# Shaping a minibinder against a phage CII family protein

A phenylalanine, with its flat, water-avoiding ring, stands out on a helical surface of the target, a phage regulatory CII family protein from Comamonadaceae.

Target sequence: MLMSATFSVGIAPGYVESEPQADIAAGMDVLDAAYLIAQTSQGGIKALAVRMGINAGTLQHKLNTNNDTHHLTLRESVRLQVVTGNAAVLHAMASELGYECRRTLPDQAEGDPVEAFMHFQSAVAEVTRAAADAHRQPSRNAVRRLDRQVQELTVMAQYLARSAQQRLADTPGGGNAY

Starting 76-residue minibinder: MKLELTPEAEANVERQYELMREMGLNFTKEEIAIVFGIPDAAESGNPEARELIRENWPELVAAHLRFVEKLKRQLQ

The two are predicted to dock like this:
């Protein structure tokens, strides 16, 4: 008697281009995208200003698209996106220039490929646990936890995709191997 | 391509299948075995599982990405 696990072969190549989406930022003016980041940031502009290390009134003026005397500097726009984890300005800028951006993975580890899949397995299990909790005891916190776990799983998936691309590049004939 | 799972890995797959079904998440045992069974077998030192991962890395990643997309779609 054969008990077997199999997986599908013959995958569409486009999967490696997937990233966490900032779709609402695509096609936006860059300053509108910066304002959107601030408006959706937890705690509003005041909390954001503290995290950025600048005066809240100054930040409000810099985000005001009609203000000619205060301007968000390029470095401040990067800081805004780093502290919020929202790259809406980057995506708006890229879209206006005819580019697409993909998130790079922090700290690419030279890892055992088995370990990468084990981390992915753990991430799926955490999503499943969070989903079960939200199903059994619905609450705003349970939904937020689930959303956070889904985001972490998405990052792990992108890590796997990058690892696959690098492994193909390192394999003899891997540029078109299969 | 097929891999025989250990009894422990099969039990894990079955637990995940039942949990997901209880929550209305529709995955086959085969889809779940790819994510939960193959890596566990390879970590336990199963040479067939390690070879499967090494020989089929891009396809295995693609299956994991499809799993995530399907999971996210069903959780919405």
């Amino acid at each position: 008697m054969l008990m077997s696990a199999t997986f599908s072969v013959g995958i569409a190549p486009g999967y490696v281009e997937s990233e966490p989406q900032a779709d609402i930022a695509a096609g936006m003016d860059v300053l509108d995208a910066a304002y959107l980041i601030a408006q959706t940031s937890q705690g509003g502009i005041k909390a954001l200003a503290v995290r950025m290390g600048i005066n809240a009134g100054t930040l409000q003026h810099k985000l005001n698209t009609n203000n000619d005397t205060h301007h968000l500097t390029l470095r401040e726009s990067v800081r805004l996106q780093v502290v919020t984890g929202n790259a809406a300005v980057l995506h708006a800028m890229a879209s206006e220039l005819g580019y697409e951006c993909r998130r790079t993975l922090p700290d690419q580890a030279e890892g055992d490929p088995v370990e990468a899949f084990m981390h992915f397995q753990s991430a799926v299990a955490e999503v499943t646990r969070a989903a079960a909790d939200a199903h059994r005891q619905p609450s705003r916190n349970a939904v937020r936890r689930l959303d956070r776990q889904v985001q972490e799983l998405t990052v792990m998936a992108q890590y796997l995709a990058r690892s696959a691309q690098q492994r193909l590049a390192d394999t003899p004939g891997g540029g078109n191997a299969y | 391509m097929k891999l025989e799972l250990t009894p422990e890995a099969e039990a894990n797959v079955e637990r995940q299948y039942e949990l997901m079904r209880e929550m209305g998440l529709n995955f086959t045992k085969e889809e779940i075995a790819i994510v939960f069974g193959i890596p566990d077998a390879a970590e336990s030192g199963n040479p067939e599982a390690r070879e499967l991962i090494r020989e089929n890395w891009p396809e295995l990643v693609a299956a994991h990405l499809r799993f995530v997309e399907k999971l996210k779609r069903q959780l919405q």

That ring belongs to target Phe117. No experiment stands behind the structures or outcomes below; all are predictions. Each step made swaps in the binder and was compared with the running best, initially the starting design, which had no reliably modelled binding position.

## Binder helices 2 and 3

The first step, p.Ala42Leu + p.Leu75Lys, gave a poorer predicted binder. It added bulk to helix 2 and charge to the end of helix 3, but neither version docked convincingly, so contacts could not explain the result.

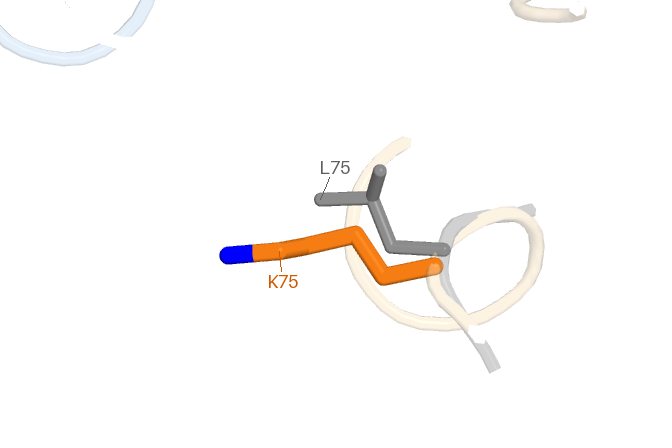
The p.Leu75Lys swap, with the old binder laid onto the new pose and old and new side chains in gray and orange; target residues, blue in close-ups, are too distant to appear. Dashes in these pictures mark polar contacts in a single prediction; a bond that most other predictions lack is treated as absent in the text.

The pair p.Ala62Ser + p.Leu75Val was predicted to be neutral. Binder Val75 rested on target Ala131 and Leu146, while Ser62 found no lasting partner. The starting design stayed.

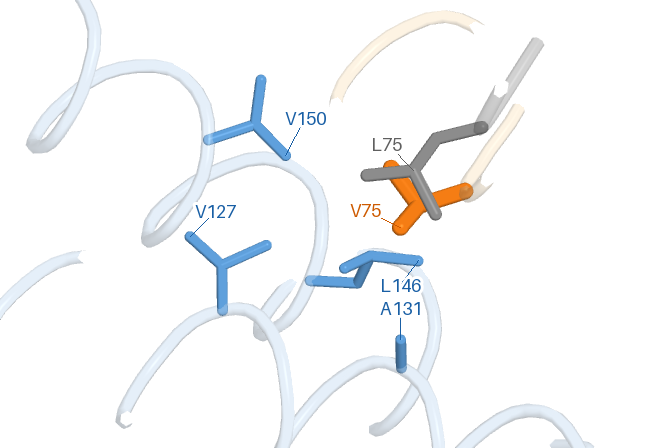
The p.Leu75Val swap with target Val127, Ala131, Leu146 and Val150.

With p.Glu43Asp + p.Ile53Thr, predicted affinity again held about level. Binder Asp43 lay against target Met118, and binder Thr53 against target Pro113, Val114 and Phe117. Neither smaller side chain was kept.

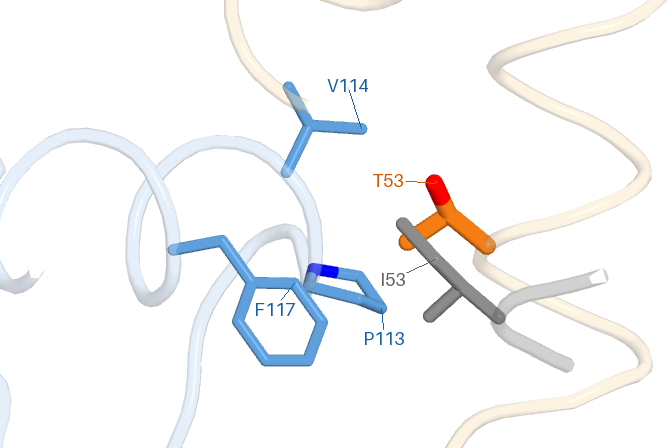
The p.Ile53Thr swap with target Pro113, Val114 and Phe117.

## Helix 1 and the helix 3 tip

Next came p.Met23Ile, a large predicted gain. Where the methionine design had lacked a settled pose, binder Ile23 nestled against target Ala131, Ala132 and His135. Isoleucine is branched and less flexible, which may suit the shallow surface that alanines offer. This became the running best.

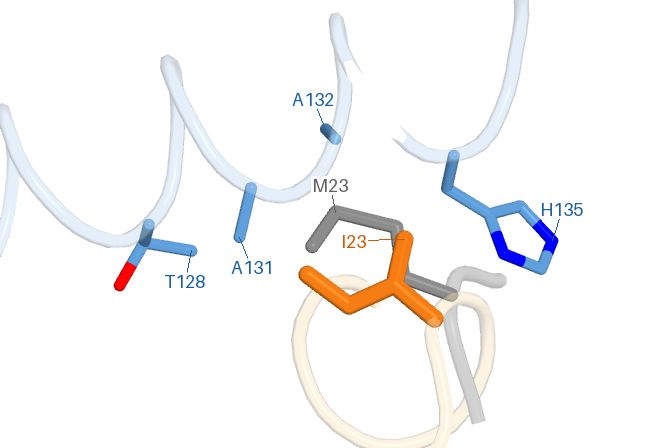
The p.Met23Ile swap with target Thr128, Ala131, Ala132 and His135.

The swaps p.Glu10Asp + p.Leu75Met were expected to hurt. Shortening binder residue 10 lost its contact with target Ala5. Binder Leu75 had grazed target Val127, Ala131, Leu146 and Val150, whereas methionine packed only on Leu146. The pose shifted, and binder Leu5 and Ala33 left target Phe7. Either swap could have been responsible.

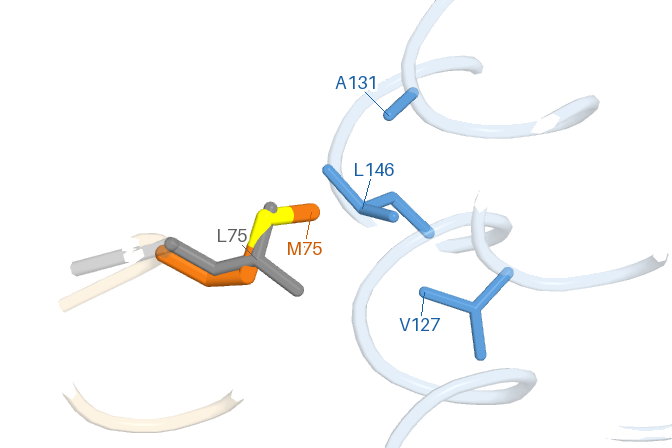
The p.Leu75Met swap, old binder laid onto the new pose, with target Val127, Ala131 and Leu146.

## The interface margins

Predicted affinity changed little with p.Glu43Ser + p.Pro58Gly. Serine preserved the glutamate's contact with target Met118, while glycine, having no side chain, gave up the proline's contact with target Leu168. The pose moved, and neither swap was retained.

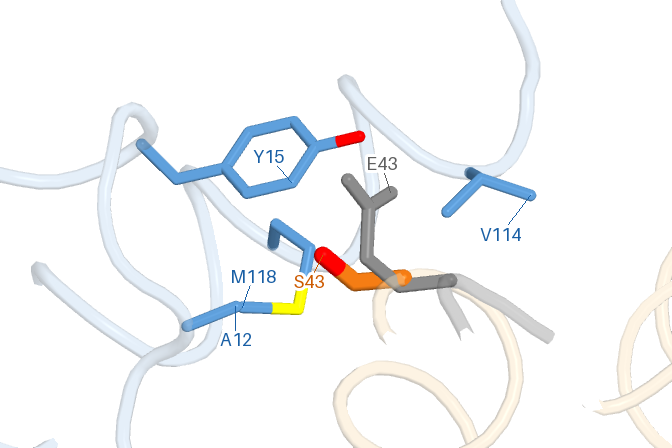
The p.Glu43Ser swap with target Ala12, Tyr15, Val114 and Met118.

A step combining p.Leu3Ile + p.Leu75Ala produced a large predicted loss. Binder Leu3 had brushed target Phe7, and Leu75 had lightly touched its nonpolar patch; afterwards, no dependable pose remained. Such light contacts hardly explain the drop, though either leucine might also have supported the binder's fold.

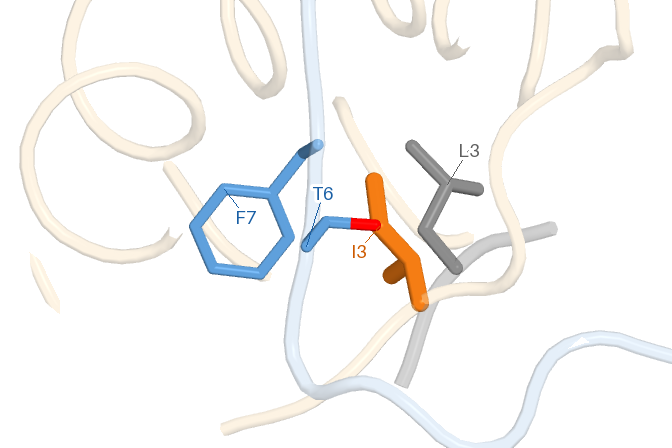
The p.Leu3Ile swap with target Thr6 and Phe7.

The pair p.Asp40Lys + p.Asn46Asp was predicted to be beneficial. Binder Asp40 had hydrogen-bonded to target Gln121, which the lysine only skimmed; loop residue 46 made no persistent contact in either form. In the shifted pose, binder Asn12 bonded to target Gln121 and binder Gln16 to target Thr128. The benefit may therefore have been indirect, and both swaps were carried forward.

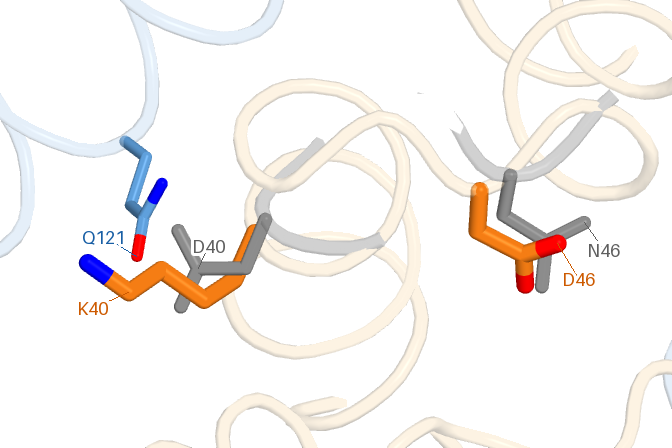
The p.Asp40Lys + p.Asn46Asp swaps, old binder laid onto the new pose, with target Gln121.

## Along helix 3

After p.Leu71Lys, predicted affinity decreased sharply. Binder Leu71 had packed against target Val127, and with lysine the complex lost its defined pose. Burying a charge against nonpolar side chains is costly, which probably explains the loss.

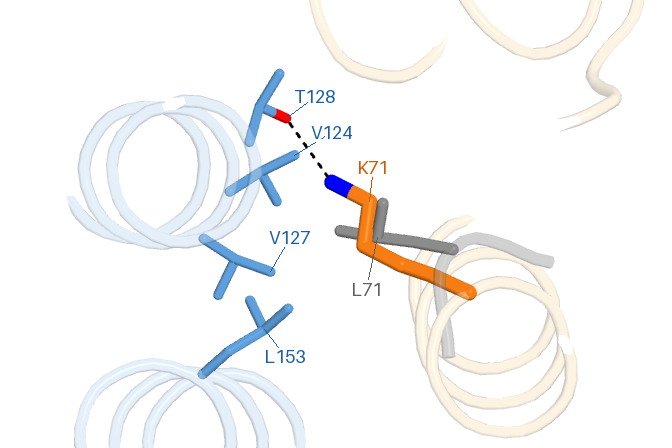
The p.Leu71Lys swap with target Val124, Val127, Thr128 and Leu153.

The swap p.Trp57Tyr made a better predicted binder. Tyrosine preserved the tryptophan's packing on target Pro113, Phe117, Ser163, Ala164 and Arg167, and added a hydrogen bond to Ser163 as the pose adjusted. An aromatic ring that also makes a polar bond seemed to suit this mixed pocket. Tyr57 joined the running best.

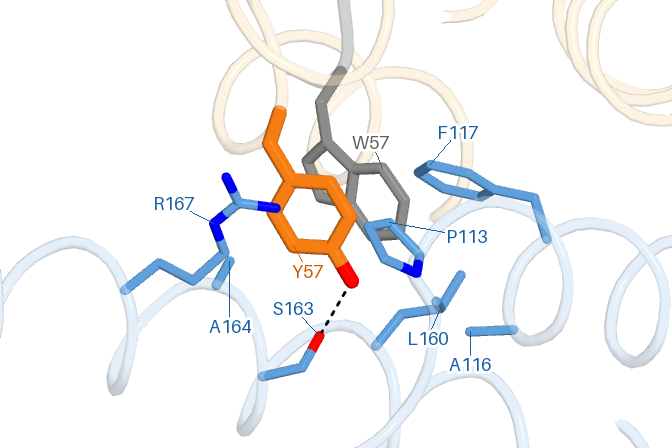
The p.Trp57Tyr swap with target Pro113, Phe117, Ser163, Ala164 and Arg167.

## Helix 2 and the Phe117 face

Reversing a charge with p.Glu30Arg brought a predicted loss. Neither side chain engaged the target steadily, yet hydrogen bonds vanished between binder Gln16 and target Thr128, and between the binder's Val35 backbone and target Gln121. The contacts did not reveal why a distant swap had this effect.

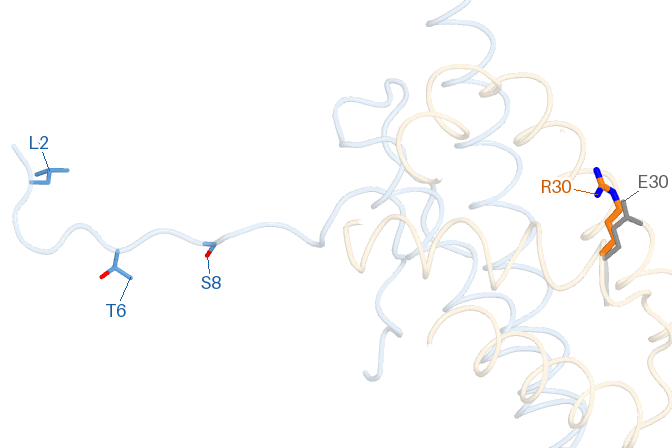
The p.Glu30Arg swap with target Leu2, Thr6 and Ser8.

The combination p.Lys2Arg + p.Val61Tyr was predicted to be strongly deleterious. Binder residue 2 remained without a regular partner. Binder Val61 had fitted against target Phe117, Leu160 and Ala164; tyrosine traded Phe117 for Ala161. The pose shifted, adding packing elsewhere but breaking the hydrogen bonds of binder Asn12 and Gln16 and separating binder Val35 from target Phe120. The ring may have been too bulky, although it was never tested alone.

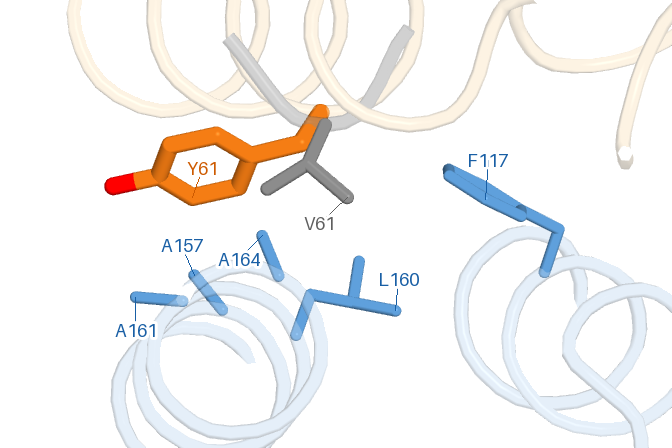
The p.Val61Tyr swap with target Phe117, Ala157, Leu160, Ala161 and Ala164.

Predicted affinity decreased with p.Ile38Leu + p.His64Val. Binder residue 38 had no stable target contact before or after. Valine kept the histidine's contacts with target Phe117, Phe120 and Leu160 and added Ala157. Binder Arg54 gained a salt bridge with target Asp112, but binder Asn12 and Val35 lost their hydrogen bonds to target Gln121. The added contacts did not make a better design.

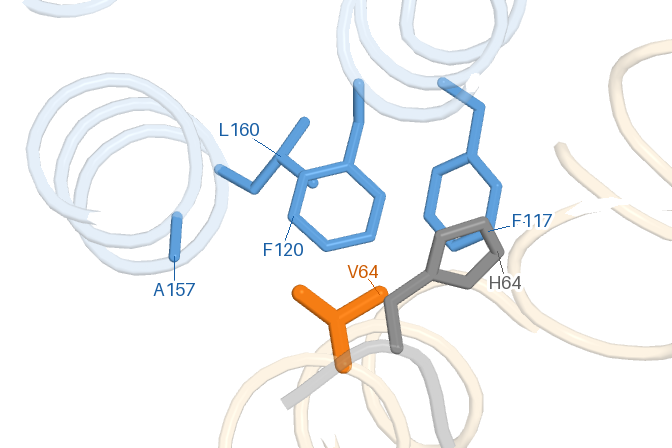
The p.His64Val swap with target Phe117, Phe120, Ala157 and Leu160.

Then came p.Tyr57Trp + p.His64Ser, a pair expected to help. The restored tryptophan now hydrogen-bonded to target Ser163, as tyrosine had, and reached Ala116 and Leu160 while leaving Ala164. Binder Ser64 touched only target Phe120, giving up Phe117 and Leu160. Binder Val35, Ile38 and Pro39 gained packing on target Val124, Phe117 and Gln121 respectively, although the hydrogen bonds from binder Asn12, Gln16 and Val35 disappeared.

Perhaps the smaller serine made room for the larger ring and for helix 2, but the swaps could not be credited separately. Both entered the running best.

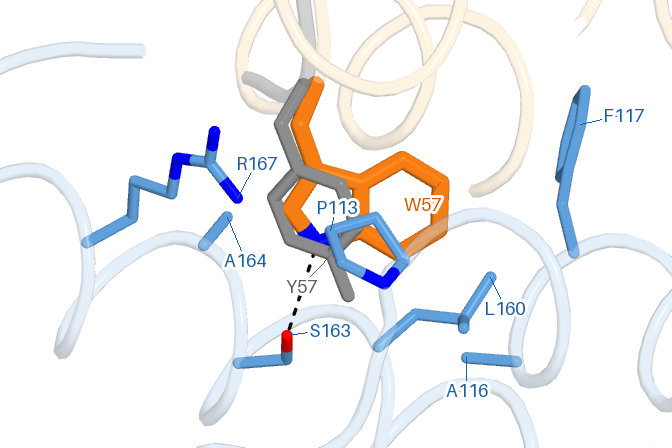
The p.Tyr57Trp swap with target Pro113, Ala116, Phe117, Leu160, Ser163 and Arg167.

## Around target Thr128 and Leu168

The swap p.Gln16Leu yielded a far poorer predicted binder. Glutamine had only grazed target Thr128, and leucine packed against it. Some contacts appeared elsewhere, including a hydrogen bond from binder Glu43 to target Gln121. However, binder Phe36 left target Val124 and Ala125, and binder Ile38 left target Phe117, suggesting that the local packing came at the expense of helix 2.

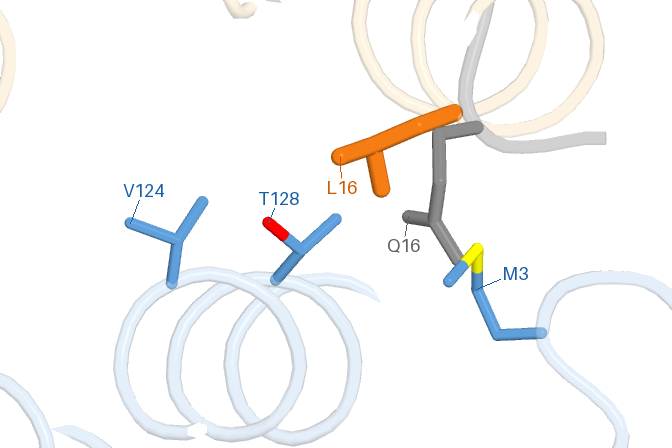
The p.Gln16Leu swap with target Met3, Val124 and Thr128.

With p.Pro58Met, predicted affinity decreased. Proline had rested on target Leu168, whereas methionine met Ala164, and the backbone hydrogen bond between binder Arg54 and target Arg167 was lost. The longer side chain may have disturbed this edge. Proline was not clearly essential, since glycine had been tolerated in an earlier pair.

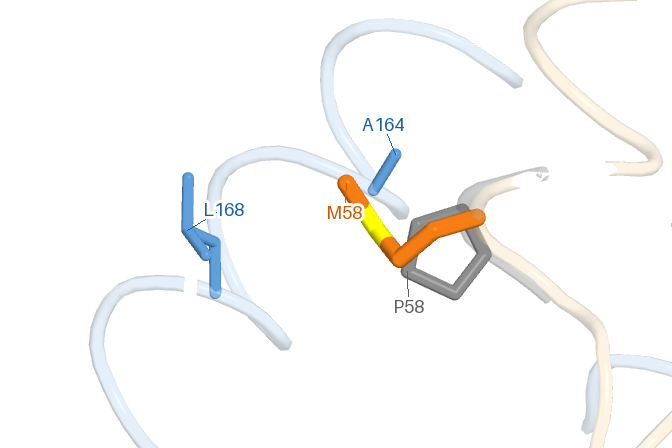
The p.Pro58Met swap with target Ala164 and Leu168.

## The whole interface

The best design overall carried p.Met23Ile + p.Asp40Lys + p.Asn46Asp + p.His64Ser, with position 57 back to tryptophan. It was a far better predicted binder than the start and had a confidently modelled interface.

Final sequence: MKLELTPEAEANVERQYELMREIGLNFTKEEIAIVFGIPKAAESGDPEARELIRENWPELVAASLRFVEKLKRQLQ

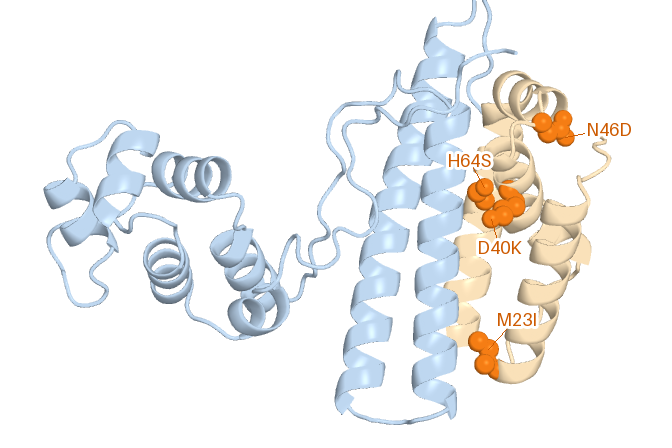
The final complex, with the target pale blue, the binder pale orange and side chains differing from the start as orange spheres.

For this target, the predictions favor a broad nonpolar face. Around target Phe117, they favor binder Ile38, Pro39, Ile53 and Leu60, plus an aromatic residue at 57 that can hydrogen-bond to target Ser163. Tyrosine was preferred there alongside His64, and tryptophan succeeded when paired with small Ser64. Binder Val35, Phe36, Phe67, Val68 and Leu71 extend the packing across target Phe120, Val124 and Val127, while branched Ile23 covers target Ala131 and Ala132.

Charged side chains suit the rim, where binder Glu22 pairs with target Arg136, binder Arg54 pairs with target Asp112, and binder Lys72 hydrogen-bonds to target Thr154. The predictions argue against lysine at binder position 71, leucine at 16, methionine at 58, arginine at 30 and, less certainly, a large ring at 61. They favor swaps that preserve the fit of the whole face over those that merely add a local contact.